Biochemist: The target is a chromosome segregation ATPase from Halomonas: MRKHMKPGYTLTFGTLVLLLGGCASTGDPREGGLFGGVQGLSSGTYDQRVREREDRLAALRDTQSELAEERQSLDHSRAGAERQLAVETRRLADLQGDTSQLRAELNRLSAEQGVQDSRVAGLRERLESLQAGMDRQQNALDALEGSGVSDTELDRRRRELLAQREALREEYDLLMSLTLDLAR

The starting design is a 63-residue minibinder: MEELREKVAELARKYPSNGDVKEAARLVIRELRDEIGSFSDSELRILLLMVKRYIRKAREKKE

Folding the sequences together gives this model.
């Protein structure tokens, strides 16, 4: 009549001695008499328990090493994706600055020459629309940078934003050329 | 104008990518002095924007 709620030492009492006791296995106290059983069971069972603990510790170390390698690989992949996002953010910021400078030059040209009001108004409207598009993309990049999404989703959204930036850049190049033509 | 844009693009690819964009743009403008001798101040300011843009574009291709 033993409740299994009496933990730990119930096993050792019936086990191989050594181990925690035991019978034809090494824990049975009736095995081999007092000296022989105690020495044999203690020596053999002790060595087995030490090896089992060492094996468990080695397995834990192997598992921790594997998890550390996996984490390091994920950190490197994430760091690469974050660097690419920072490059795209910097390039967009440069284009936003260029657009602002071009708007300032168009306004200066209009004030100095006062000519071709419909052409100036058209270019100004397109530059304002272009600036708004760049501001929306900057907001999207900022939201993506802080989002914590998976590396795969980050890369997908980054590529979408890159395609949009290239379209904005092409429009900027056109408007710059038209503004220079107007200045001549 | 198309000739000027082509020369700016060529010069933007020629200069090294490791320096300040403003400094590289000054060097490009210096090499264009024969083509831009009659440019007004407004034209030169807009040309500077074009040159800086082309230099950034060339650096982006190398990255």
């Amino acid at each position: 009549m033993r409740k299994h709620m009496k933990p730990g030492y119930t096993l050792t009492f019936g086990t191989l001695v050594l181990l925690l006791g035991g019978c034809a296995s090494t824990g049975d106290p009736r095995e081999g008499g007092l000296f022989g059983g105690v020495q044999g069971l203690s020596s053999g069972t002790y060595d087995q328990r030490v090896r089992e603990r060492e094996d468990r510790l080695a397995a834990l170390r192997d598992t921790q090493s594997e998890l550390a390698e996996e984490r390091q690989s994920l950190d490197h992949s994430r760091a690469g994706a974050e660097r690419q996002l920072a490059v795209e953010t910097r390039r967009l910021a440069d284009l936003q600055g260029d657009t602002s400078q071009l708007r300032a030059e168009l306004n200066r040209l209009s004030a100095e020459q006062g000519v071709q009001d419909s052409r100036v108004a058209g270019l100004r409207e397109r530059l304002e629309s272009l600036q708004a598009g760049m501001d929306r993309q900057q907001n999207a990049l900022d939201a993506l940078e802080g989002s914590g999404v998976s590396d795969t989703e980050l890369d997908r959204r980054r590529r979408e934003l890159l395609a949009q930036r290239e379209a904005l850049r092409e429009e900027y190049d056109l408007l710059m050329s038209l503004t220079l033509d107007l200045a001549r | 104008m198309e000739e000027l844009r082509e020369k700016v693009a060529e010069l933007a690819r020629k200069y090294p990518s490791n320096g300040d964009v403003k400094e590289a743009a000054r060097l490009v403008i210096r090499e264009l002095r024969d083509e831009i001798g009659s440019f007004s101040d407004s034209e030169l300011r807009i040309l500077l924007l074009m040159v800086k843009r082309y230099i950034r574009k060339a650096r982006e291709k190398k990255e």

How does it sit?

Structural biologist: Every structure and binding effect here comes from prediction, not laboratory measurement. The binder lays its third helix against the target's helices. Binder Ile46, Leu49 and Met50 meet a patch that includes target Leu102, Met176 and Leu180, with charged side chains on either side. Every target residue we discuss is numbered above 90.

Biochemist: Would lysine 52 to glutamate, arginine 53 to isoleucine, arginine 56 to serine and glutamate 60 to aspartate make binding worse or better?

Structural biologist: Far worse, by prediction. In the parent sequence, meaning the best design so far, Arg53 and Arg56 pair with target Asp98, and Arg56 also with Asp94. The variant cannot be placed reliably. Removing positive charge beside those acids may be responsible, but no single mutation is isolated.

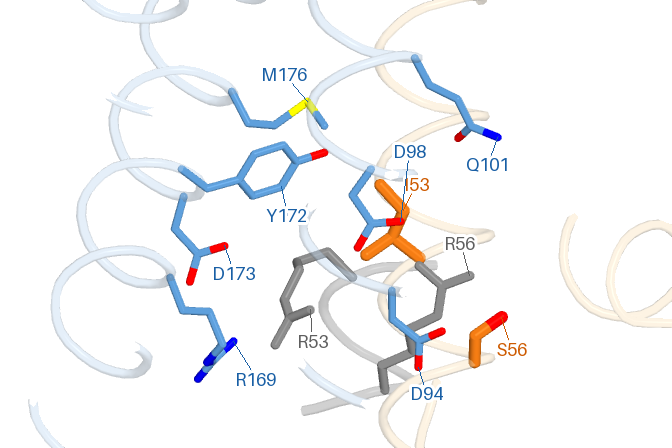
Arginine 53 to isoleucine and arginine 56 to serine near Asp94, Asp98 and Tyr172, with old side chains gray, new ones orange and target residues blue. In every panel, a dashed line is a polar contact in that particular model; the description keeps to bonds found in a majority of the models.

Biochemist: Do arginine 45 to lysine, leucine 49 to methionine, tyrosine 54 to lysine and arginine 56 to glutamine weaken or strengthen the grip?

Structural biologist: They weaken the predicted grip. Met49 still touches target Gln101 and Leu102, but Lys45 lacks the salt bridges to Glu105 and Glu112, and Gln56 those to Asp94 and Asp98. New charge pairs elsewhere apparently don't compensate.

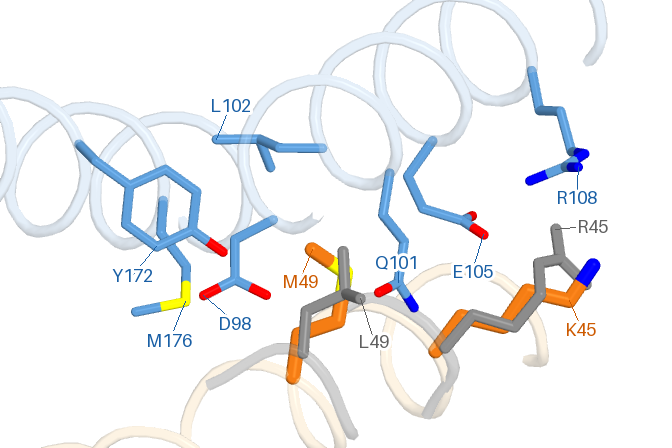
Leucine 49 to methionine and arginine 45 to lysine, with target Gln101, Leu102 and Glu105.

Biochemist: Should I worry that isoleucine 46 to aspartate and glutamate 60 to arginine might wreck binding?

Structural biologist: Yes, binding is predicted to worsen greatly, and no dependable pose emerges. Ile46 originally nestles against target Thr179 and Leu180, where burying a carboxylate would probably be costly. Glu60 pairs with target Arg165, which an arginine could repel.

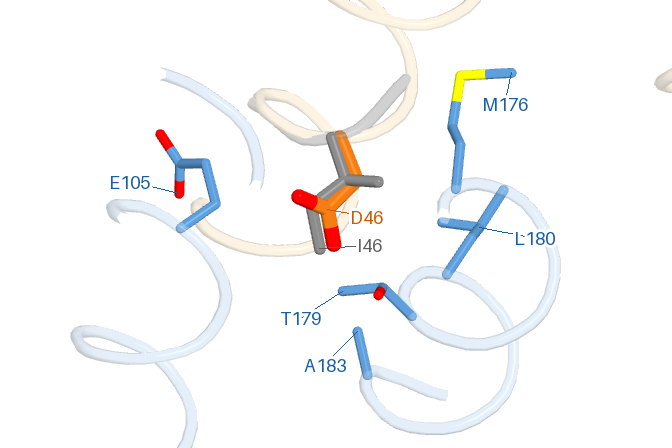
Isoleucine 46 to aspartate, laid onto the parent's pose, with target Glu105, Thr179 and Leu180.

Biochemist: If we make arginine 45 to glutamine, lysine 57 to leucine, glutamate 60 to lysine and glutamate 63 to arginine, do we lose affinity?

Structural biologist: Yes, predicted affinity falls sharply, and the binder's placement becomes uncertain. All the original residues form salt bridges. The reversals at 60 and 63 would put positive charges near target Arg165 and Arg91, plausibly adding repulsion.

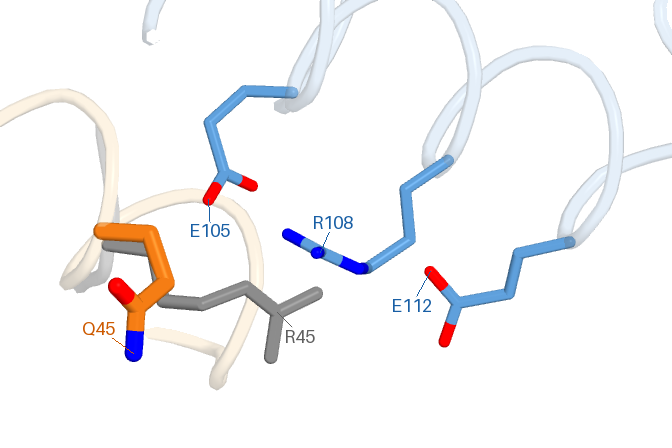
Arginine 45 to glutamine, with target Glu105, Arg108 and Glu112.

Biochemist: Would serine 42 to isoleucine with arginine 56 to asparagine bind worse or better?

Structural biologist: Better, in the prediction. Position 42 trades a hydrogen bond with target Glu112 for packing against Arg108 and Leu109, while Asn56 gives up the salt bridges to Asp94 and Asp98. Binder Ile46 also reaches target Leu102, and Phe39 reaches Arg184. The added packing seems to outweigh the lost charge pairs. This variant becomes the parent sequence.

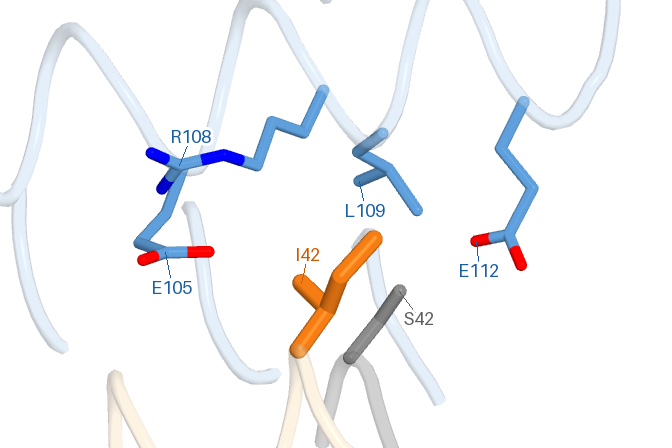
Serine 42 to isoleucine, with target Arg108, Leu109 and Glu112.

Biochemist: Does isoleucine 42 to lysine weaken or strengthen the grip?

Structural biologist: It weakens the computed grip greatly. Lys42 touches target Leu109 and Ala183 but leaves Arg108, and binder Ile46 loses Leu102. As a lone mutation, it shows that this position matters. A positive charge probably sits poorly between a leucine and an arginine.

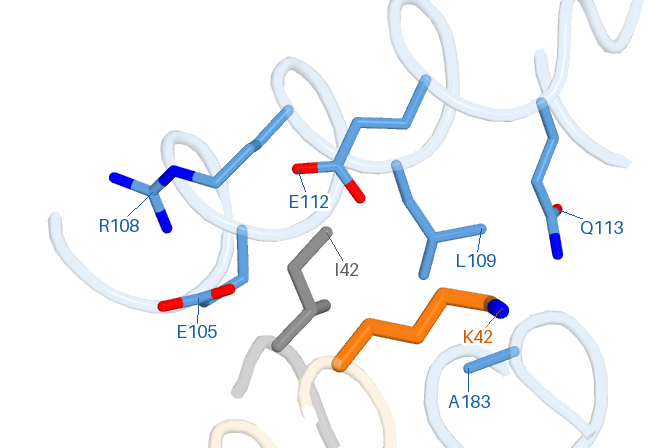
Isoleucine 42 to lysine, with target Arg108, Leu109 and Ala183.

Biochemist: I'm worried leucine 44 to isoleucine and leucine 48 to phenylalanine might spoil binding. Should I be?

Structural biologist: No, they seem to leave predicted binding alone. Neither position has a lasting contact with the target before or after, and the parent sequence stays.

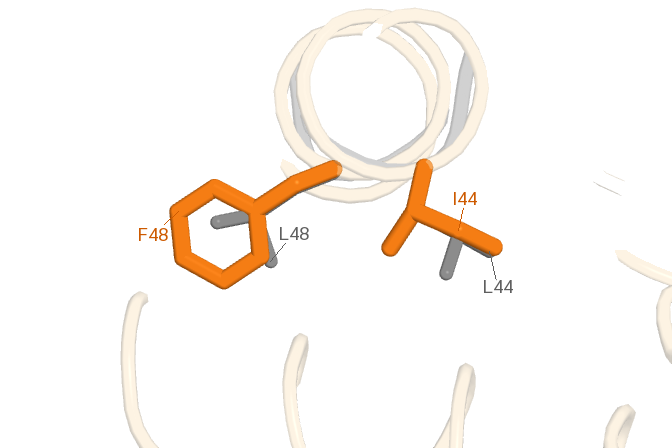
Leucine 44 to isoleucine and leucine 48 to phenylalanine, with no target residue close enough to draw.

Biochemist: If we make arginine 45 to methionine, do we lose affinity?

Structural biologist: No, modelled affinity is kept, though the mutation isn't adopted. Met45 lies against target Gln101 and Glu105. It loses both the salt bridge to Glu105 and the like-charge approach to Arg108, and those effects may cancel.

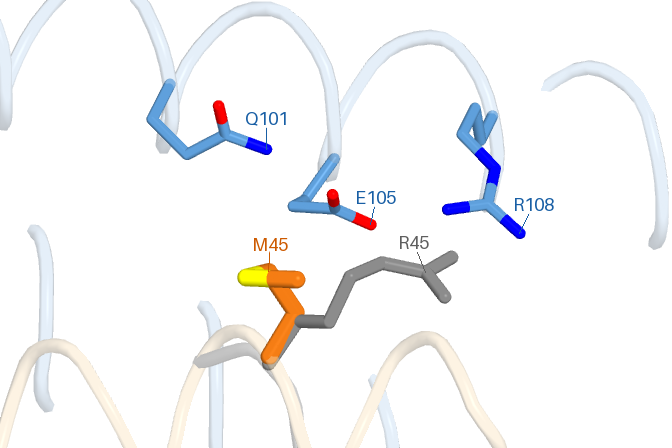
Arginine 45 to methionine, with target Gln101, Glu105 and Arg108.

Biochemist: Would arginine 53 to serine make binding worse or better?

Structural biologist: Better, as computed, and it carries forward. In the parent, Arg53 rests on target Tyr172 and Met176 and pairs with Asp173, but lies near the positive Arg169. Serine hydrogen-bonds to both Arg169 and Asp173, and binder Glu60 gains a salt bridge to Arg165. A small, neutral, polar group seems to suit this mix of charges.

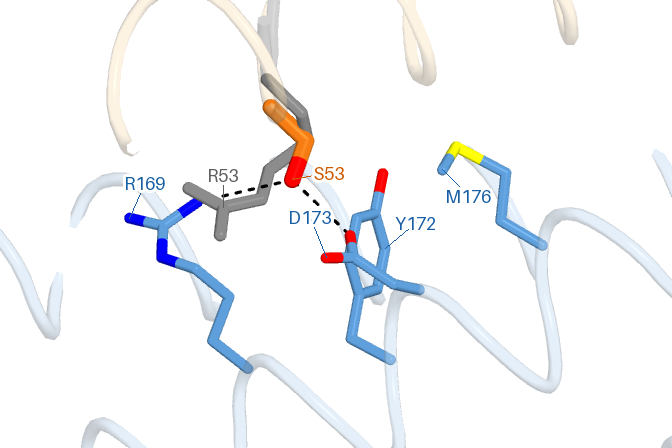
Arginine 53 to serine, with target Arg169, Tyr172 and Asp173.

Biochemist: Do methionine 1 to tyrosine, isoleucine 46 to leucine, lysine 57 to arginine and glutamate 60 to aspartate loosen or tighten the grip?

Structural biologist: They loosen it greatly in the model. Leu46 loses target Leu102, and Arg57 keeps Asp173 but no longer leans on Arg169. Tyr1 gains hydrogen bonding to target Ser177, and Asp60 retains its salt bridges. Poorer fit at 46 may contribute, but these modest shifts don't fully explain so large a drop.

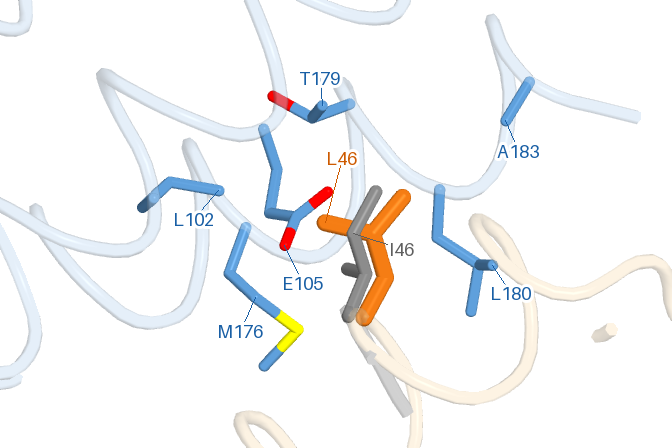
Isoleucine 46 to leucine, with target Leu102, Thr179 and Leu180.

Biochemist: Should I worry about alanine 9 to glutamate with phenylalanine 39 to leucine?

Structural biologist: Yes, binding is predicted to worsen. Phe39, in a binder loop, lies against target Arg184, and leucine doesn't hold that contact. Binder Glu43 also loses its salt bridge to Arg184. The ring may be useful, though Glu9, away from the interface, could act indirectly.

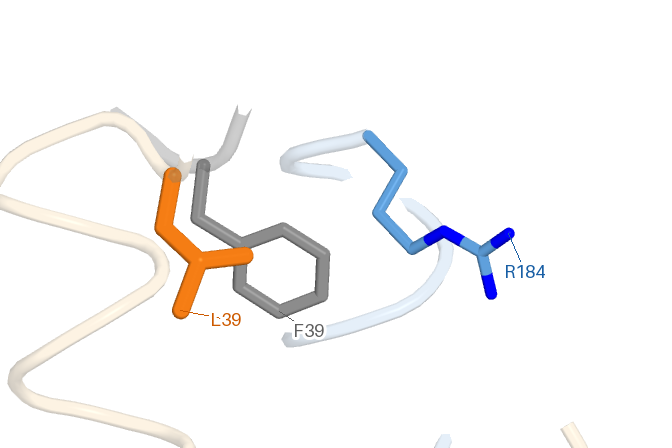
Phenylalanine 39 to leucine, with target Arg184.

Biochemist: With proline 16 to methionine, glycine 37 to lysine, arginine 45 to lysine and asparagine 56 to arginine, do we lose affinity?

Structural biologist: No, we gain predicted affinity, and this becomes the parent sequence. Arg56 restores the salt bridges to target Asp94 and Asp98. Lys45 still touches target Glu105 without pairing with it, while Met16 and Lys37 stay clear of the target. Arg56 is the likeliest contributor, but no variant isolates it.

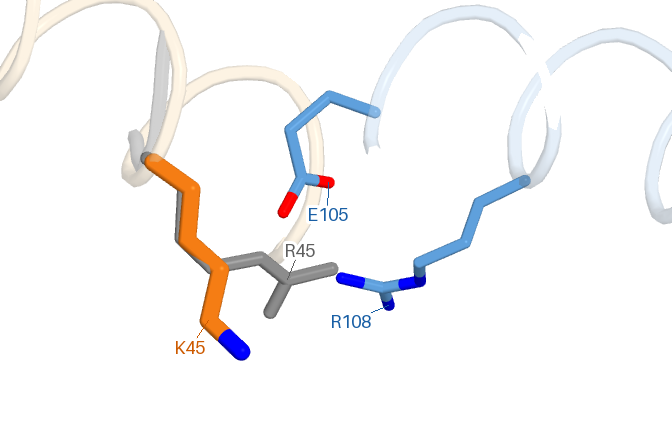
Arginine 45 to lysine, with target Glu105 and Arg108.

Biochemist: Would arginine 5 to lysine, glutamate 6 to lysine, leucine 27 to isoleucine and valine 51 to threonine bind worse or better?

Structural biologist: Neither, by prediction, so the parent stays. Lys5 keeps the hydrogen bond to target Ser177 and adds a salt bridge to Asp181, without evident benefit. The other positions don't engage the target.

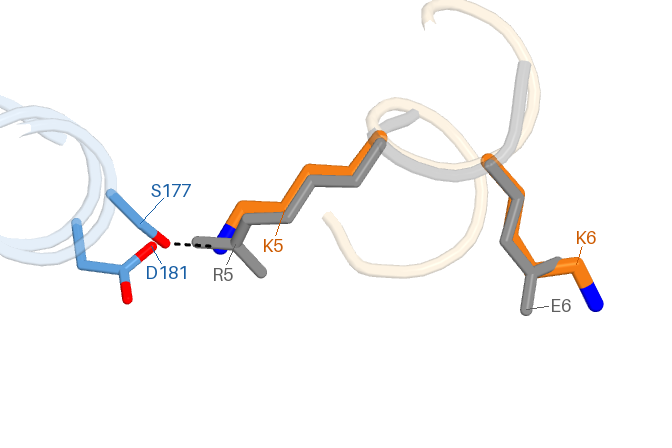
Arginine 5 to lysine and glutamate 6 to lysine, with target Ser177 and Asp181.

Biochemist: Does serine 38 to glycine weaken or strengthen the grip?

Structural biologist: Neither, the expected grip is essentially unchanged. This loop position makes no persistent target contact either way, and serine stays.

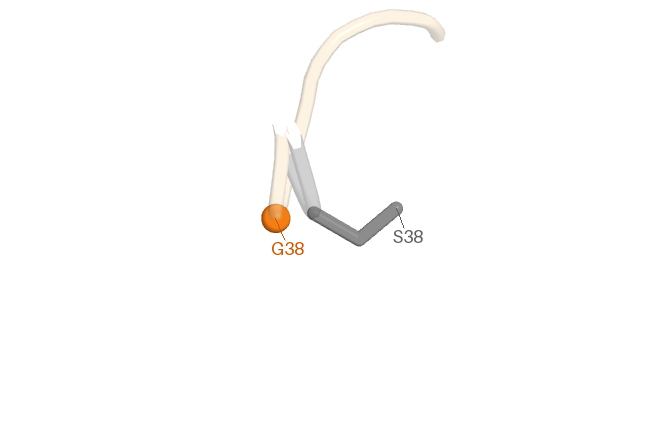
Serine 38 to glycine, with no target residue near enough to show.

Biochemist: Might arginine 5 to lysine, methionine 16 to lysine, leucine 27 to isoleucine and leucine 48 to phenylalanine wreck binding?

Structural biologist: No, modelled binding seems undisturbed. Here Lys5 only grazes target Ser177, suggesting that the hydrogen bond is dispensable. The rest lie outside the interface, and none is retained.

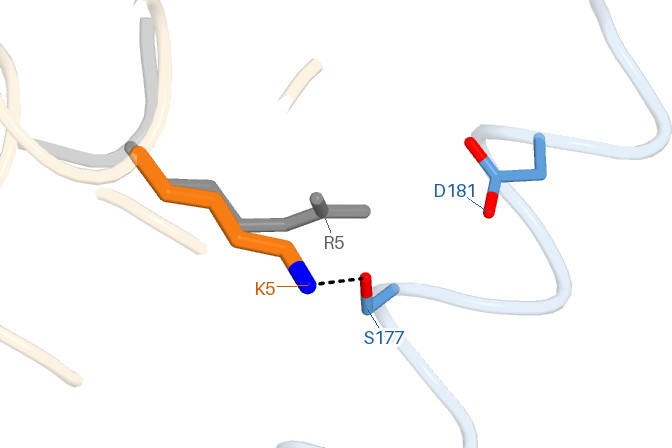
Arginine 5 to lysine, with target Ser177 and Asp181.

Biochemist: If we make arginine 26 to asparagine, do we lose affinity?

Structural biologist: No, computed affinity holds about level. Position 26, on the binder's second helix, stays off the target with either side chain. The parent is unchanged.

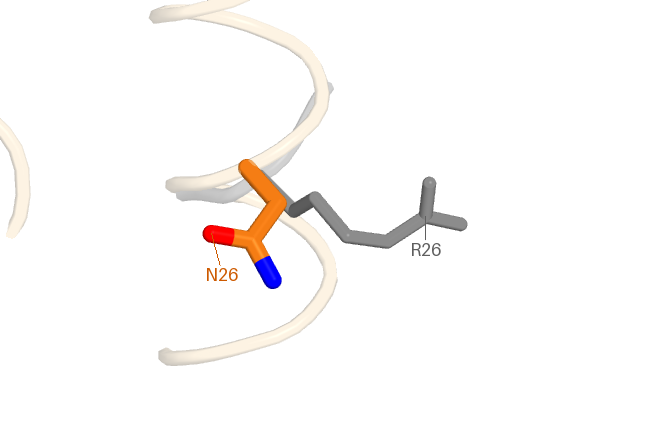
Arginine 26 to asparagine, with no target residue within drawing range.

Biochemist: Would arginine 5 to lysine, glutamate 6 to arginine, serine 38 to aspartate and serine 53 to asparagine make binding worse or better?

Structural biologist: Neither better nor worse in the prediction, and they aren't kept. Asn53 preserves the hydrogen bonds to target Arg169 and Asp173 and also touches Tyr172, consistent with a neutral polar residue suiting this spot. Lys5 just brushes target Ser177, and the others make no stable contact.

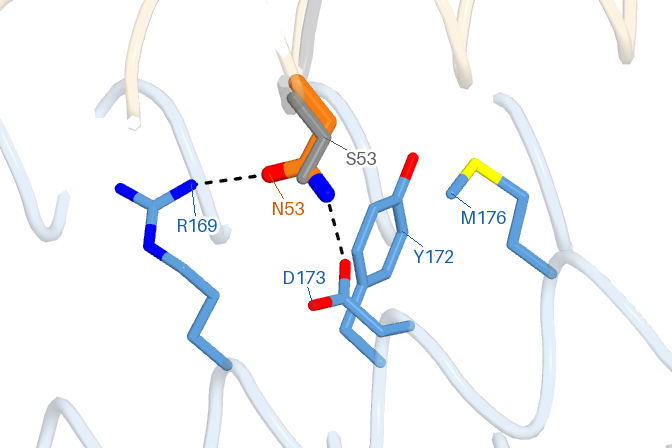
Serine 53 to asparagine, with target Arg169, Tyr172 and Asp173.

Biochemist: Do leucine 27 to isoleucine and isoleucine 29 to leucine weaken or strengthen the grip?

Structural biologist: Neither, the predicted grip is much the same. Both are conservative swaps in the second helix, away from the target, and the parent stands.

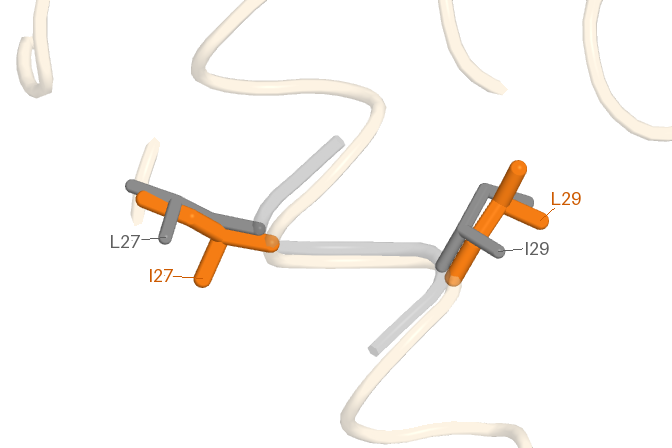
Leucine 27 to isoleucine and isoleucine 29 to leucine, with no target residue close enough to appear.

Biochemist: Which design comes out best overall?

Structural biologist: The current parent sequence, predicted to bind far better than the start: MEELREKVAELARKYMSNGDVKEAARLVIRELRDEIKSFSDIELKILLLMVKSYIRKAREKKE

It carries serine 42 to isoleucine, arginine 53 to serine, proline 16 to methionine, glycine 37 to lysine and arginine 45 to lysine. Position 56 is back to its original arginine, and the interface is modelled with confidence.

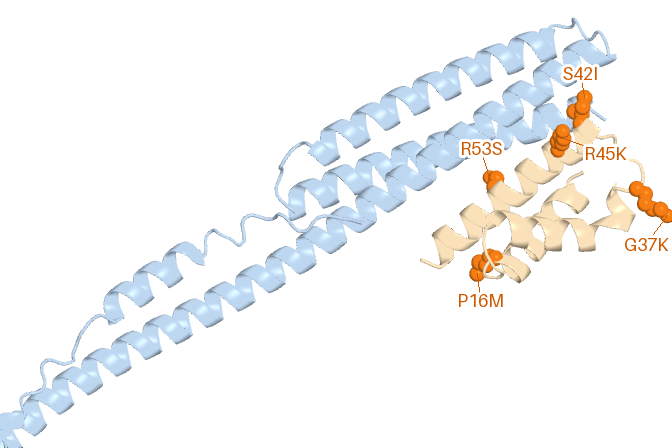
The final complex, with the target pale blue, the binder pale orange and side chains that differ from the start as orange spheres.

Biochemist: So what does this target want from a binder?

Structural biologist: The predictions favor a helix with a hydrophobic stretch followed by matched charges. Binder Ile42 covers target Arg108 and Leu109, while Ile46, Leu49 and Met50 cover the patch around Leu102, Met176 and Leu180. At binder position 53, they favor a compact, neutral hydrogen-bonding residue, serine or apparently asparagine, between target Arg169 and Asp173.

Further along, they favor positive residues at 56 and 57, facing target Asp94, Asp98 and Asp173, and acids at 60 and 63, facing the cluster of Arg91, Arg165 and Arg169. That evidence comes from combined mutations, as does the case for keeping Phe39. Position 45 tolerates methionine or lysine, and most changes away from the interface make little difference.

The clearest thing to avoid is lysine at 42. Variants that put an acid at 46, reverse the charges at 60 and 63, or strip the positive charges from 52, 53 and 56 together also fare far worse in the predictions, and even a set of mostly conservative swaps along the interface can be costly.